The target, molybdenum cofactor guanylyltransferase from Sutterella: MTKTAVAAPERANTIGLVLAGGRATRMGGVNKGLVLFNGEPMAGRVIRTLAGQVSHVWVSANRDADAFVKLGAQKVFADVLEGFPGPLAALDSLNERLRTEGTEGVEWILTVPCDVPLVPETLLEVFVGAFDGSPAYTIETGGYDQNTISLVHVSVLPTVRPFLEGGDRKLGLWFERQGRGHVHWDGPKSDFYNVNAPQDLRQLESEAKTGALRR

The starting minibinder, 91 residues long: SNDEELDKALKDMMYAFQEAGGLEGREAVALKHYDIVMNAIGKVASLSDSLYKFIAALNNAVSKIKNGEDAEEALDELISALAMAIVDRLQ

Co-folded model of the target and the binder:
Amino acid sequence: MTKTAVAAPERANTIGLVLAGGRATRMGGVNKGLVLFNGEPMAGRVIRTLAGQVSHVWVSANRDADAFVKLGAQKVFADVLEGFPGPLAALDSLNERLRTEGTEGVEWILTVPCDVPLVPETLLEVFVGAFDGSPAYTIETGGYDQNTISLVHVSVLPTVRPFLEGGDRKLGLWFERQGRGHVHWDGPKSDFYNVNAPQDLRQLESEAKTGALRR
Amino acid sequence: SNDEELDKALKDMMYAFQEAGGLEGREAVALKHYDIVMNAIGKVASLSDSLYKFIAALNNAVSKIKNGEDAEEALDELISALAMAIVDRLQ
């Protein structure tokens, strides 16, 4: 067991990873990341918000790569392994790309699903403030884990493929094995609401207009 | 303006797809919005590559629907082309 400390996260050594792949990524036939939220694709909002707090934004998507590039993604990549759940498949594919293409100074991955259009501009800042040497962190809201909202060090990425090939696929269990830190979110729970159905979309659009007007 | 009319027509069609229930609902969206979007396209000064691809995908989907053919793949292609047309025009 190594005692080597991981470097502290900061903008310069952190990329954002937008999760836009997986089987349940459609709303009425529309790729969920390209569903309109207040007149613009949801992933466009997520990419823009992450771009303000990380060095580069990458998107994990199995289709529509050209649209995500147009929305501001510096890289778009598809799953390497077939038949595995989206977040872990995306992290495995990221590890493969970092291993084969080089890391370019990337040490931390800030992950956010494409269907969280209200993701905060302060997300990395909160993770940085909570950093205590652990190689992985997830957001917790009101006692519930938001395992798809995470900060992970590149050193844990090689553990993903053995985990999946061993038959496990629960994201939360993988995080437990990493000794992940739980980071409490003091802001509104709606910052991390997923859009899963048209009524969720309409409700969040109303809340975003109210929040935008107050700002 | 003609560009604002086209942008609204494209977004209205996308919102309709987002609300559609199943394959029949998506077919209805393509049929209902065909004339609206094609009229708006006809008013703009020039057509981008993404709009040409959208037109082709829309015509293909509508043709399959009207001929009683399986349009599911054509509708998936249409929705992707529509999304790209919207994204391209956000510039």
């Amino acid at each position: 067991m190594t005692k080597t400390a991981v470097a502290a996260p900061e903008r310069a050594n952190t990329i954002g990873l937008v999760l836009a792949g997986g089987r349940a990524t459609r709303m009425g036939g529309v790729n969920k990341g390209l569903v309109l939220f207040n007149g613009e694709p949801m992933a466009g909002r997520v990419i823009r918000t992450l771009a303000g707090q990380v060095s580069h934004v990458w998107v994990s998507a199995n289709r529509d790569a050209d649209a995500f590039v147009k929305l501001g993604a510096q890289k778009v990549f598809a799953d390497v392994l077939e038949g595995f759940p989206g977040p872990l498949a995306a992290l495995d594919s990221l590890n493969e790309r970092l291993r084969t293409e080089g890391t370019e100074g990337v040490e931390w991955i800030l992950t956010v699903p494409c269907d969280v259009p209200l993701v905060p501009e302060t997300l990395l800042e909160v993770f940085v403030g909570a950093f205590d040497g652990s190689p992985a962190y997830t957001i917790e809201t009101g006692g519930y884990d938001q395992n798809t909202i995470s900060l992970v060090h590149v050193s844990v990425l090689p553990t993903v493929r053995p985990f999946l090939e061993g038959g496990d696929r629960k994201l939360g269990l993988w995080f437990e094995r990493q000794g992940r830190g739980h980071v409490h979110w003091d802001g509104p729970k709606s910052d991390f609401y997923n859009v899963n159905a048209p009524q969720d979309l309409r409700q969040l659009e109303s809340e975003a207009k109210t929040g935008a007007l107050r700002r | 303006s003609n560009d604002e009319e086209l942008d609204k027509a494209l977004k209205d069609m996308m919102y309709a797809f987002q609300e559609a229930g199943g394959l029949e609902g998506r077919e209805a969206v393509a049929l209902k919005h065909y004339d609206i979007v094609m009229n708006a396209i006809g008013k703009v000064a020039s057509l981008s590559d993404s709009l040409y691809k959208f037109i082709a995908a829309l015509n293909n989907a509508v043709s399959k629907i009207k001929n009683g053919e399986d349009a599911e793949e054509a509708l998936d292609e249409l929705i992707s082309a529509l999304a790209m047309a919207i994204v391209d025009r956000l510039q």

The binder laid helices 1 and 4 across a mostly nonpolar target patch formed by V30, L34, L36, P41, A67 and L71. Around it lay a glycine-rich loop at G28 and G29, and charged residues including D64, K70, R202 and E205. All structures and binding outcomes here were predictions, with no measurements behind them. Each variant was built on the reference, the best design up to that point.

The first variant was F17H, in helix 1, where the phenylalanine only grazed target M27, G28 and V30. Predicted binding was essentially unchanged, and the starting design remained the reference. Histidine still brushed G28 and V30, so the ring had probably contributed little that it could not replace.

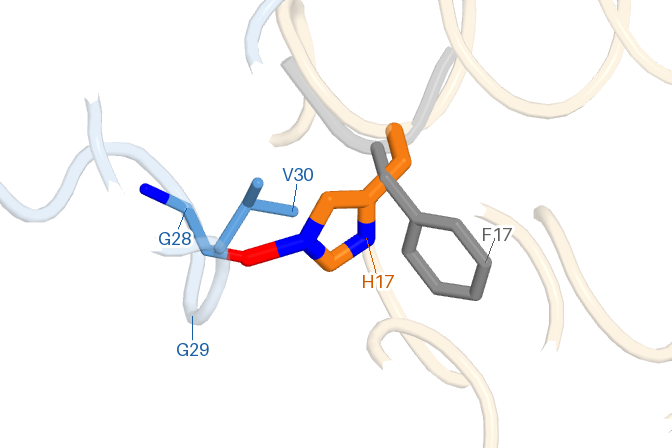
F17H beside target G28, G29 and V30, with the old side chain gray, the new one orange and target residues blue. The close-ups each come from a single predicted structure, whose polar contacts are dashed; the text goes by what most predictions agree on, which may be fewer bonds.

Y15F altered a helix 1 tyrosine that lay against target L36 and hydrogen-bonded to E205 and the G39 backbone. This variant was predicted to bind less avidly than the reference. Phenylalanine lost those contacts and merely skimmed R202, suggesting that the hydroxyl had held the ring in place.

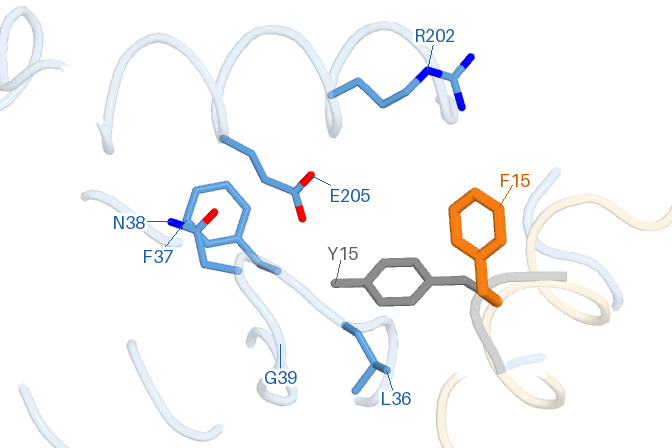
Y15F with target L36, G39, R202 and E205.

In S1N/S80Y, the N-terminal serine had no steady contact, while S80 in helix 4 hydrogen-bonded to target R63 and D64. Predicted binding was far stronger, and this became the reference. N1 stayed uninvolved, but Y80 packed against target L34, D64 and A67, and binder Y15 and F17 gained hydrogen bonds to the backbone of N38 and G29, respectively. Extra surface buried by the ring was a plausible cause, although the mutations were not tested separately.

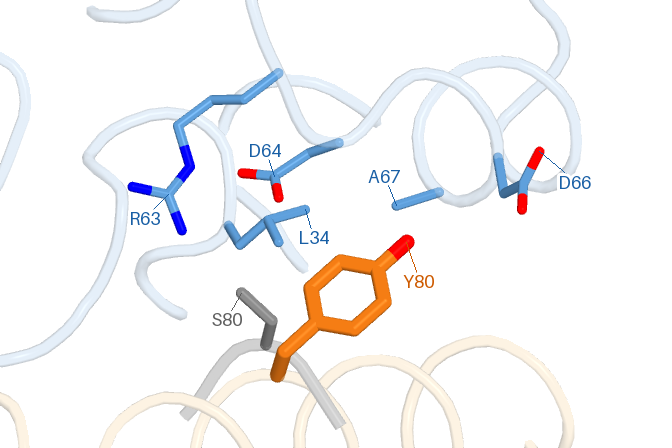
S80Y with target L34, R63, D64 and A67.

F17Y/D76W/Y80K changed that new tyrosine, along with F17, whose backbone bonded to target G29, and D76 in helix 4, which formed a salt bridge with target R26. With these mutations, modelled binding was greatly weakened. Y17 reached target M27 and W76 settled on G28 and G29, but K80 hardly met D64, and binder M14 and Q18 came off V30. The new contacts apparently could not repay the lost salt bridge and packing.

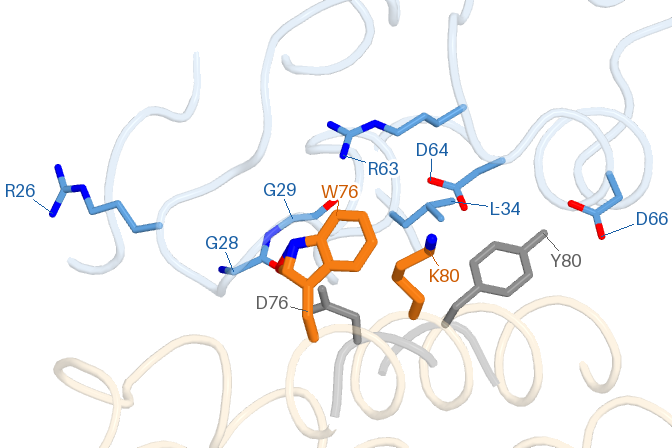
Y80K and D76W with target R26, G28, G29, L34 and D64.

D3E/G25E/M38K changed one residue in helix 1 and two in helix 2, none in steady contact with the target. The variant was expected to bind more avidly and became the reference. The new side chains made no steady contacts either, so the interface did not explain the gain. Replacing glycine may have steadied helix 2.

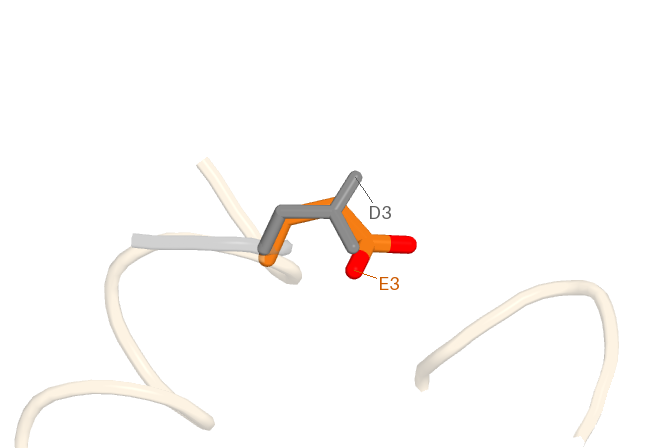
D3E, with no target residue near enough to be drawn.

K11L/F17I/I79L involved K11 in helix 1, which rested on target L36 and G39, F17 with its backbone bond to G29, and I79 in helix 4, which packed against G29 and V30. Computed binding was far lower than for the reference. No reliable pose emerged, so the fault could not be located, though all three new residues were nonpolar and hydrophobicity alone was evidently not enough.

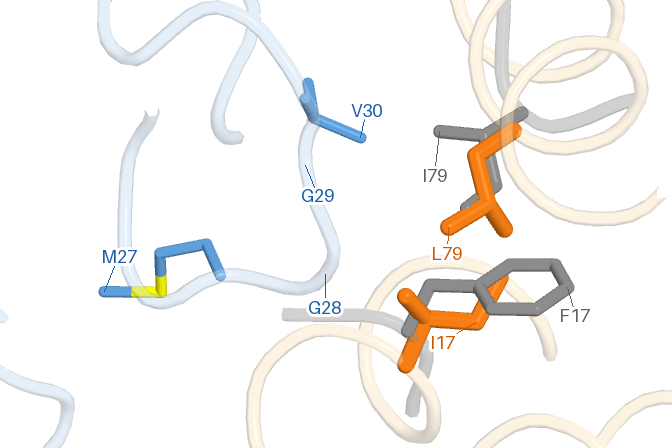
I79L and F17I with target M27, G28, G29 and V30.

Y15H/R26L/I79D replaced Y15, by then hydrogen-bonded to target N38, G39 and E205, the binder's own R26 in helix 2, which leaned on target G29, and I79 against G29 and V30. These mutations sharply weakened predicted binding. The binder could not be placed with confidence. Burying aspartate against valine would be costly, and histidine may have been too short for the tyrosine's partners.

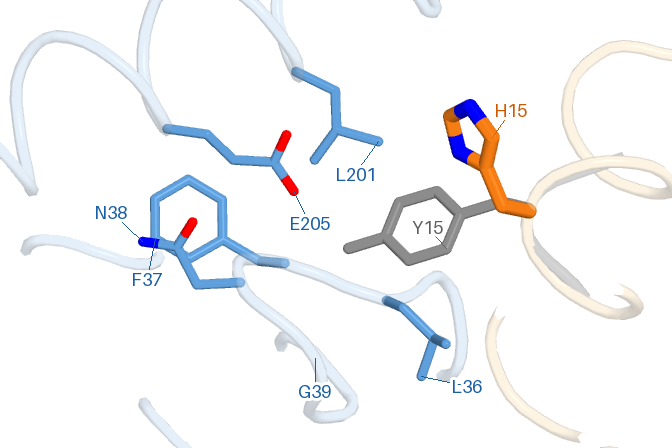
Y15H with target L36, N38, G39 and E205.

F17E/Q18V/E19D rewrote three consecutive helix 1 residues. Beside F17 and its bond to target G29, Q18 packed on M27, V30, V35 and L36 and hydrogen-bonded to the G28 and L36 backbone, while E19 lay on P198 and paired with R202. The variant was predicted to bind much less avidly, and its pose was uncertain. Valine cannot make glutamine's side-chain hydrogen bond, and aspartate has less reach than glutamate, so either could have contributed.

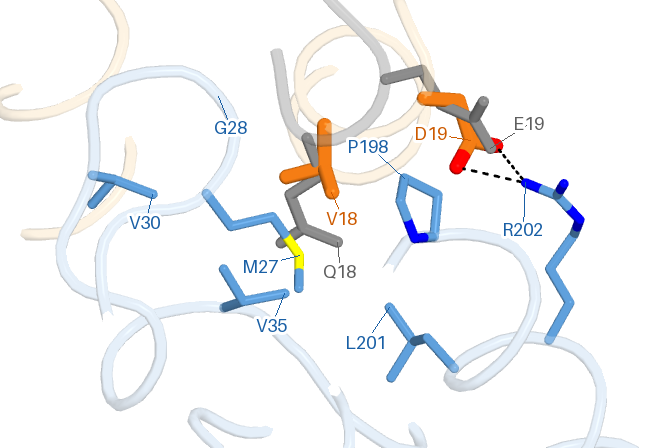
Q18V and E19D with target M27, V30, V35, P198 and R202.

K11R/V87K/D88N combined a change at K11, on target L36 and G39, with two in helix 4, where V87 packed on target K70 and L71 and D88 formed a salt bridge with K70. Modelled binding strength fell far below the reference, again without a trustworthy pose. Putting a positive charge beside K70 while removing its acidic partner was a likely liability.

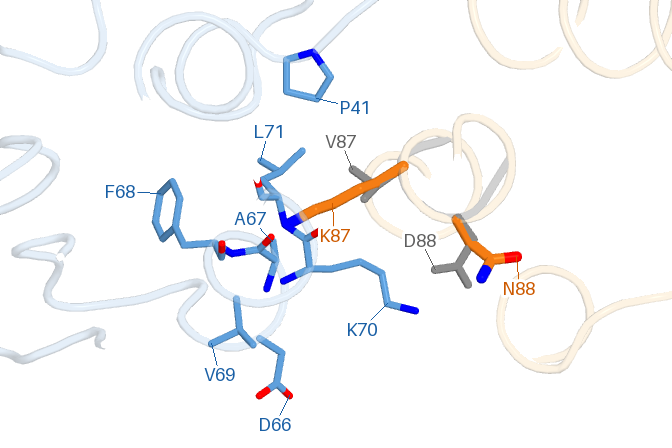
V87K and D88N near target A67, K70 and L71, with the variant laid onto the earlier design's pose.

Y15L/L90F exchanged the hydrogen-bonding Y15 and, near the end of helix 4, a leucine resting on target E40 and P41. With both introduced, predicted binding was greatly weakened. L15 kept only target L36 and F90 only E40, while binder K11 left G39 and E19 left P198. Without the tyrosine's polar links, helix 1 probably sat less securely.

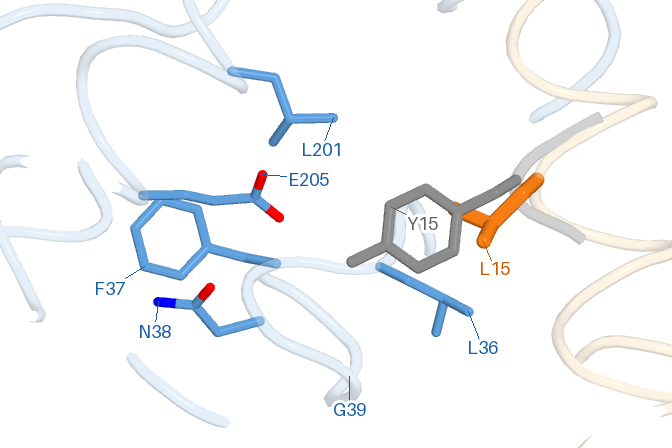
Y15L with target L36, N38, G39 and E205.

Y15L/I86V paired the same mutation with a shorter residue at I86 in helix 4, which like Y15 packed on target L36. The variant was expected to bind less avidly than the reference. L15 again made no hydrogen bonds and V86 scarcely reached L36, although binder M14 picked up target L34. Both the missing bonds and thinner cover over L36 may have counted.

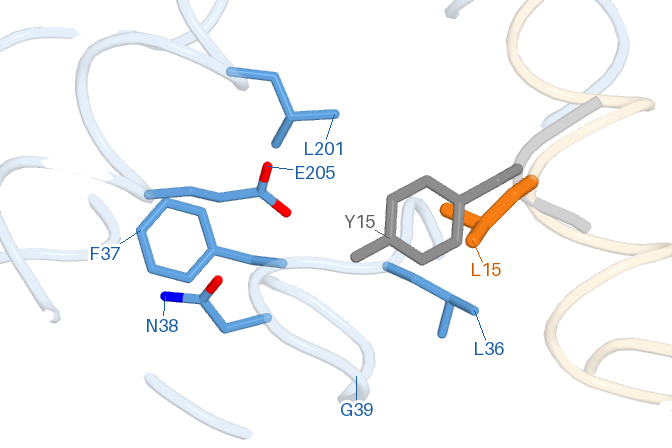
Y15L, from the Y15L/I86V variant, with target L36, G39 and E205.

F17T/A20S changed F17 and A20, in the loop after helix 1, both of which made backbone hydrogen bonds with target G29. Computed binding was much lower. T17 and S20 only grazed the target loop, and binder Q18 lost its backbone bond to G28. Since these bonds need no side chain, the mutations probably acted by shifting the main chain, and threonine is a poor helix former.

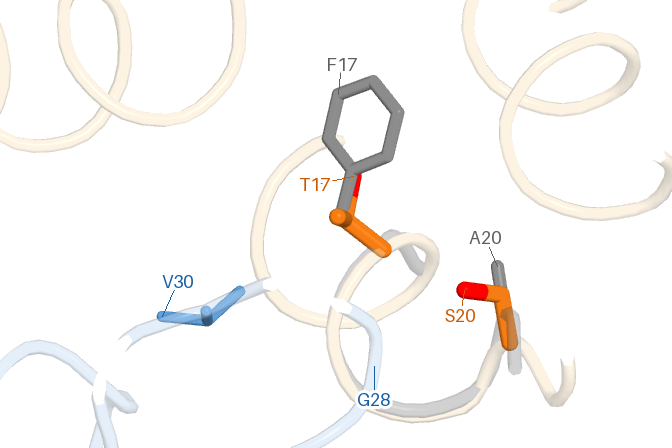
F17T and A20S with target G28 and V30.

Y15F/F17Y/D76N revisited Y15, bonded to target N38, G39 and E205, F17 at G29, and D76, paired with target R26. Together these greatly weakened predicted binding and left no dependable pose. Conservative as they looked, they removed both a hydroxyl and a salt-bridging charge, and their shares could not be separated.

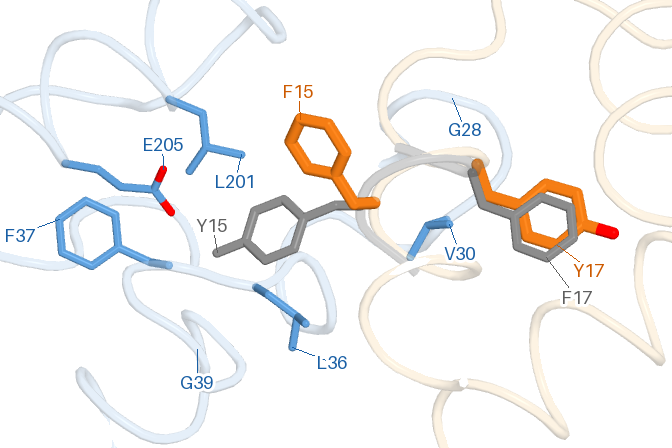
Y15F and F17Y with target G28, V30, L36, G39 and E205.

Y15F was then made alone on the current reference, where the tyrosine packed on target L36 and E205 and bonded to N38, G39 and E205. It was predicted to bind far less avidly. The ring stayed on L36 but lost everything else. This isolated the hydroxyl, and the penalty exceeded that in the starting design, perhaps because the tyrosine now had more partners.

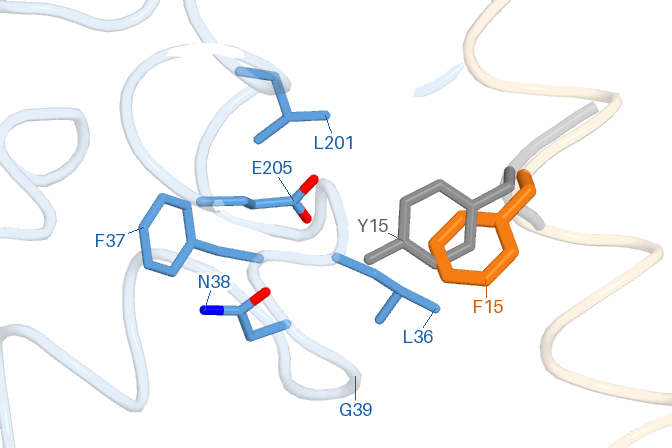
Y15F with target L36, N38, G39 and E205.

V87I added one carbon to the helix 4 valine that packed on target K70 and L71. Predicted binding was higher, and the variant became the reference. Isoleucine kept both contacts and also reached target P41 and A67, probably filling a nonpolar hollow that valine had left partly empty.

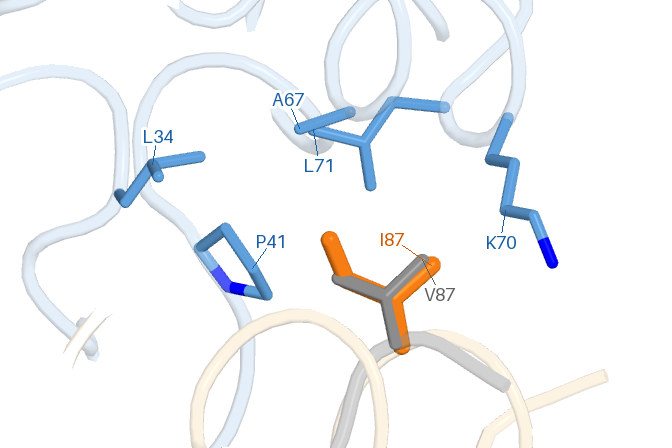
V87I with target P41, A67, K70 and L71.

The best design overall thus carried S1N/D3E/G25E/M38K/S80Y/V87I. It had a confidently modelled interface and was predicted to bind far better than the start.

Its sequence: NNEEELDKALKDMMYAFQEAGGLEEREAVALKHYDIVKNAIGKVASLSDSLYKFIAALNNAVSKIKNGEDAEEALDELIYALAMAIIDRLQ

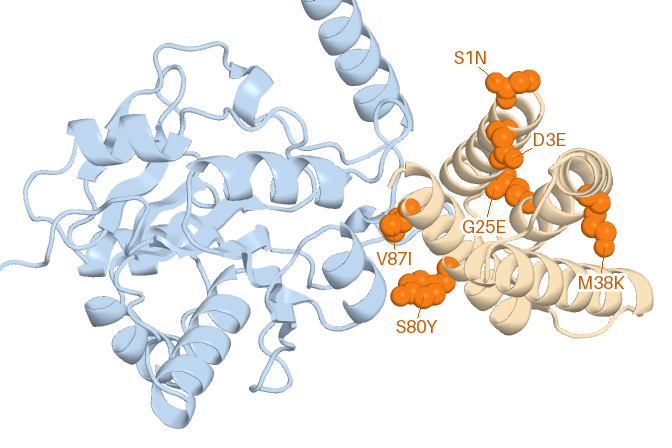
The whole final complex, with the target pale blue, the binder pale orange and side chains differing from the start as orange spheres.

For this target, the predictions favored nonpolar packing held in register by polar contacts. The clearest preferences were tyrosine at binder position 15, bonding to target N38, G39 and E205, and isoleucine at 87, among P41, A67, K70 and L71. Tyrosine at 80, over target L34 and A67, was also favored, though never tested alone. Binder M14, I79, A83, M84 and I86 supplied the rest of the nonpolar face, with Q18 bonding to the target's L36 backbone and the acidic E19 and D76 meeting target R202 and R26.

The predictions argued most firmly against removing the hydroxyl at 15. On weaker evidence from combined mutations, they also disfavored charges at 79, 80 or 87, shorter side chains at 18, 19 or 86, and disturbing the binder's backbone from 17 to 20, where it paired with target G28 and G29.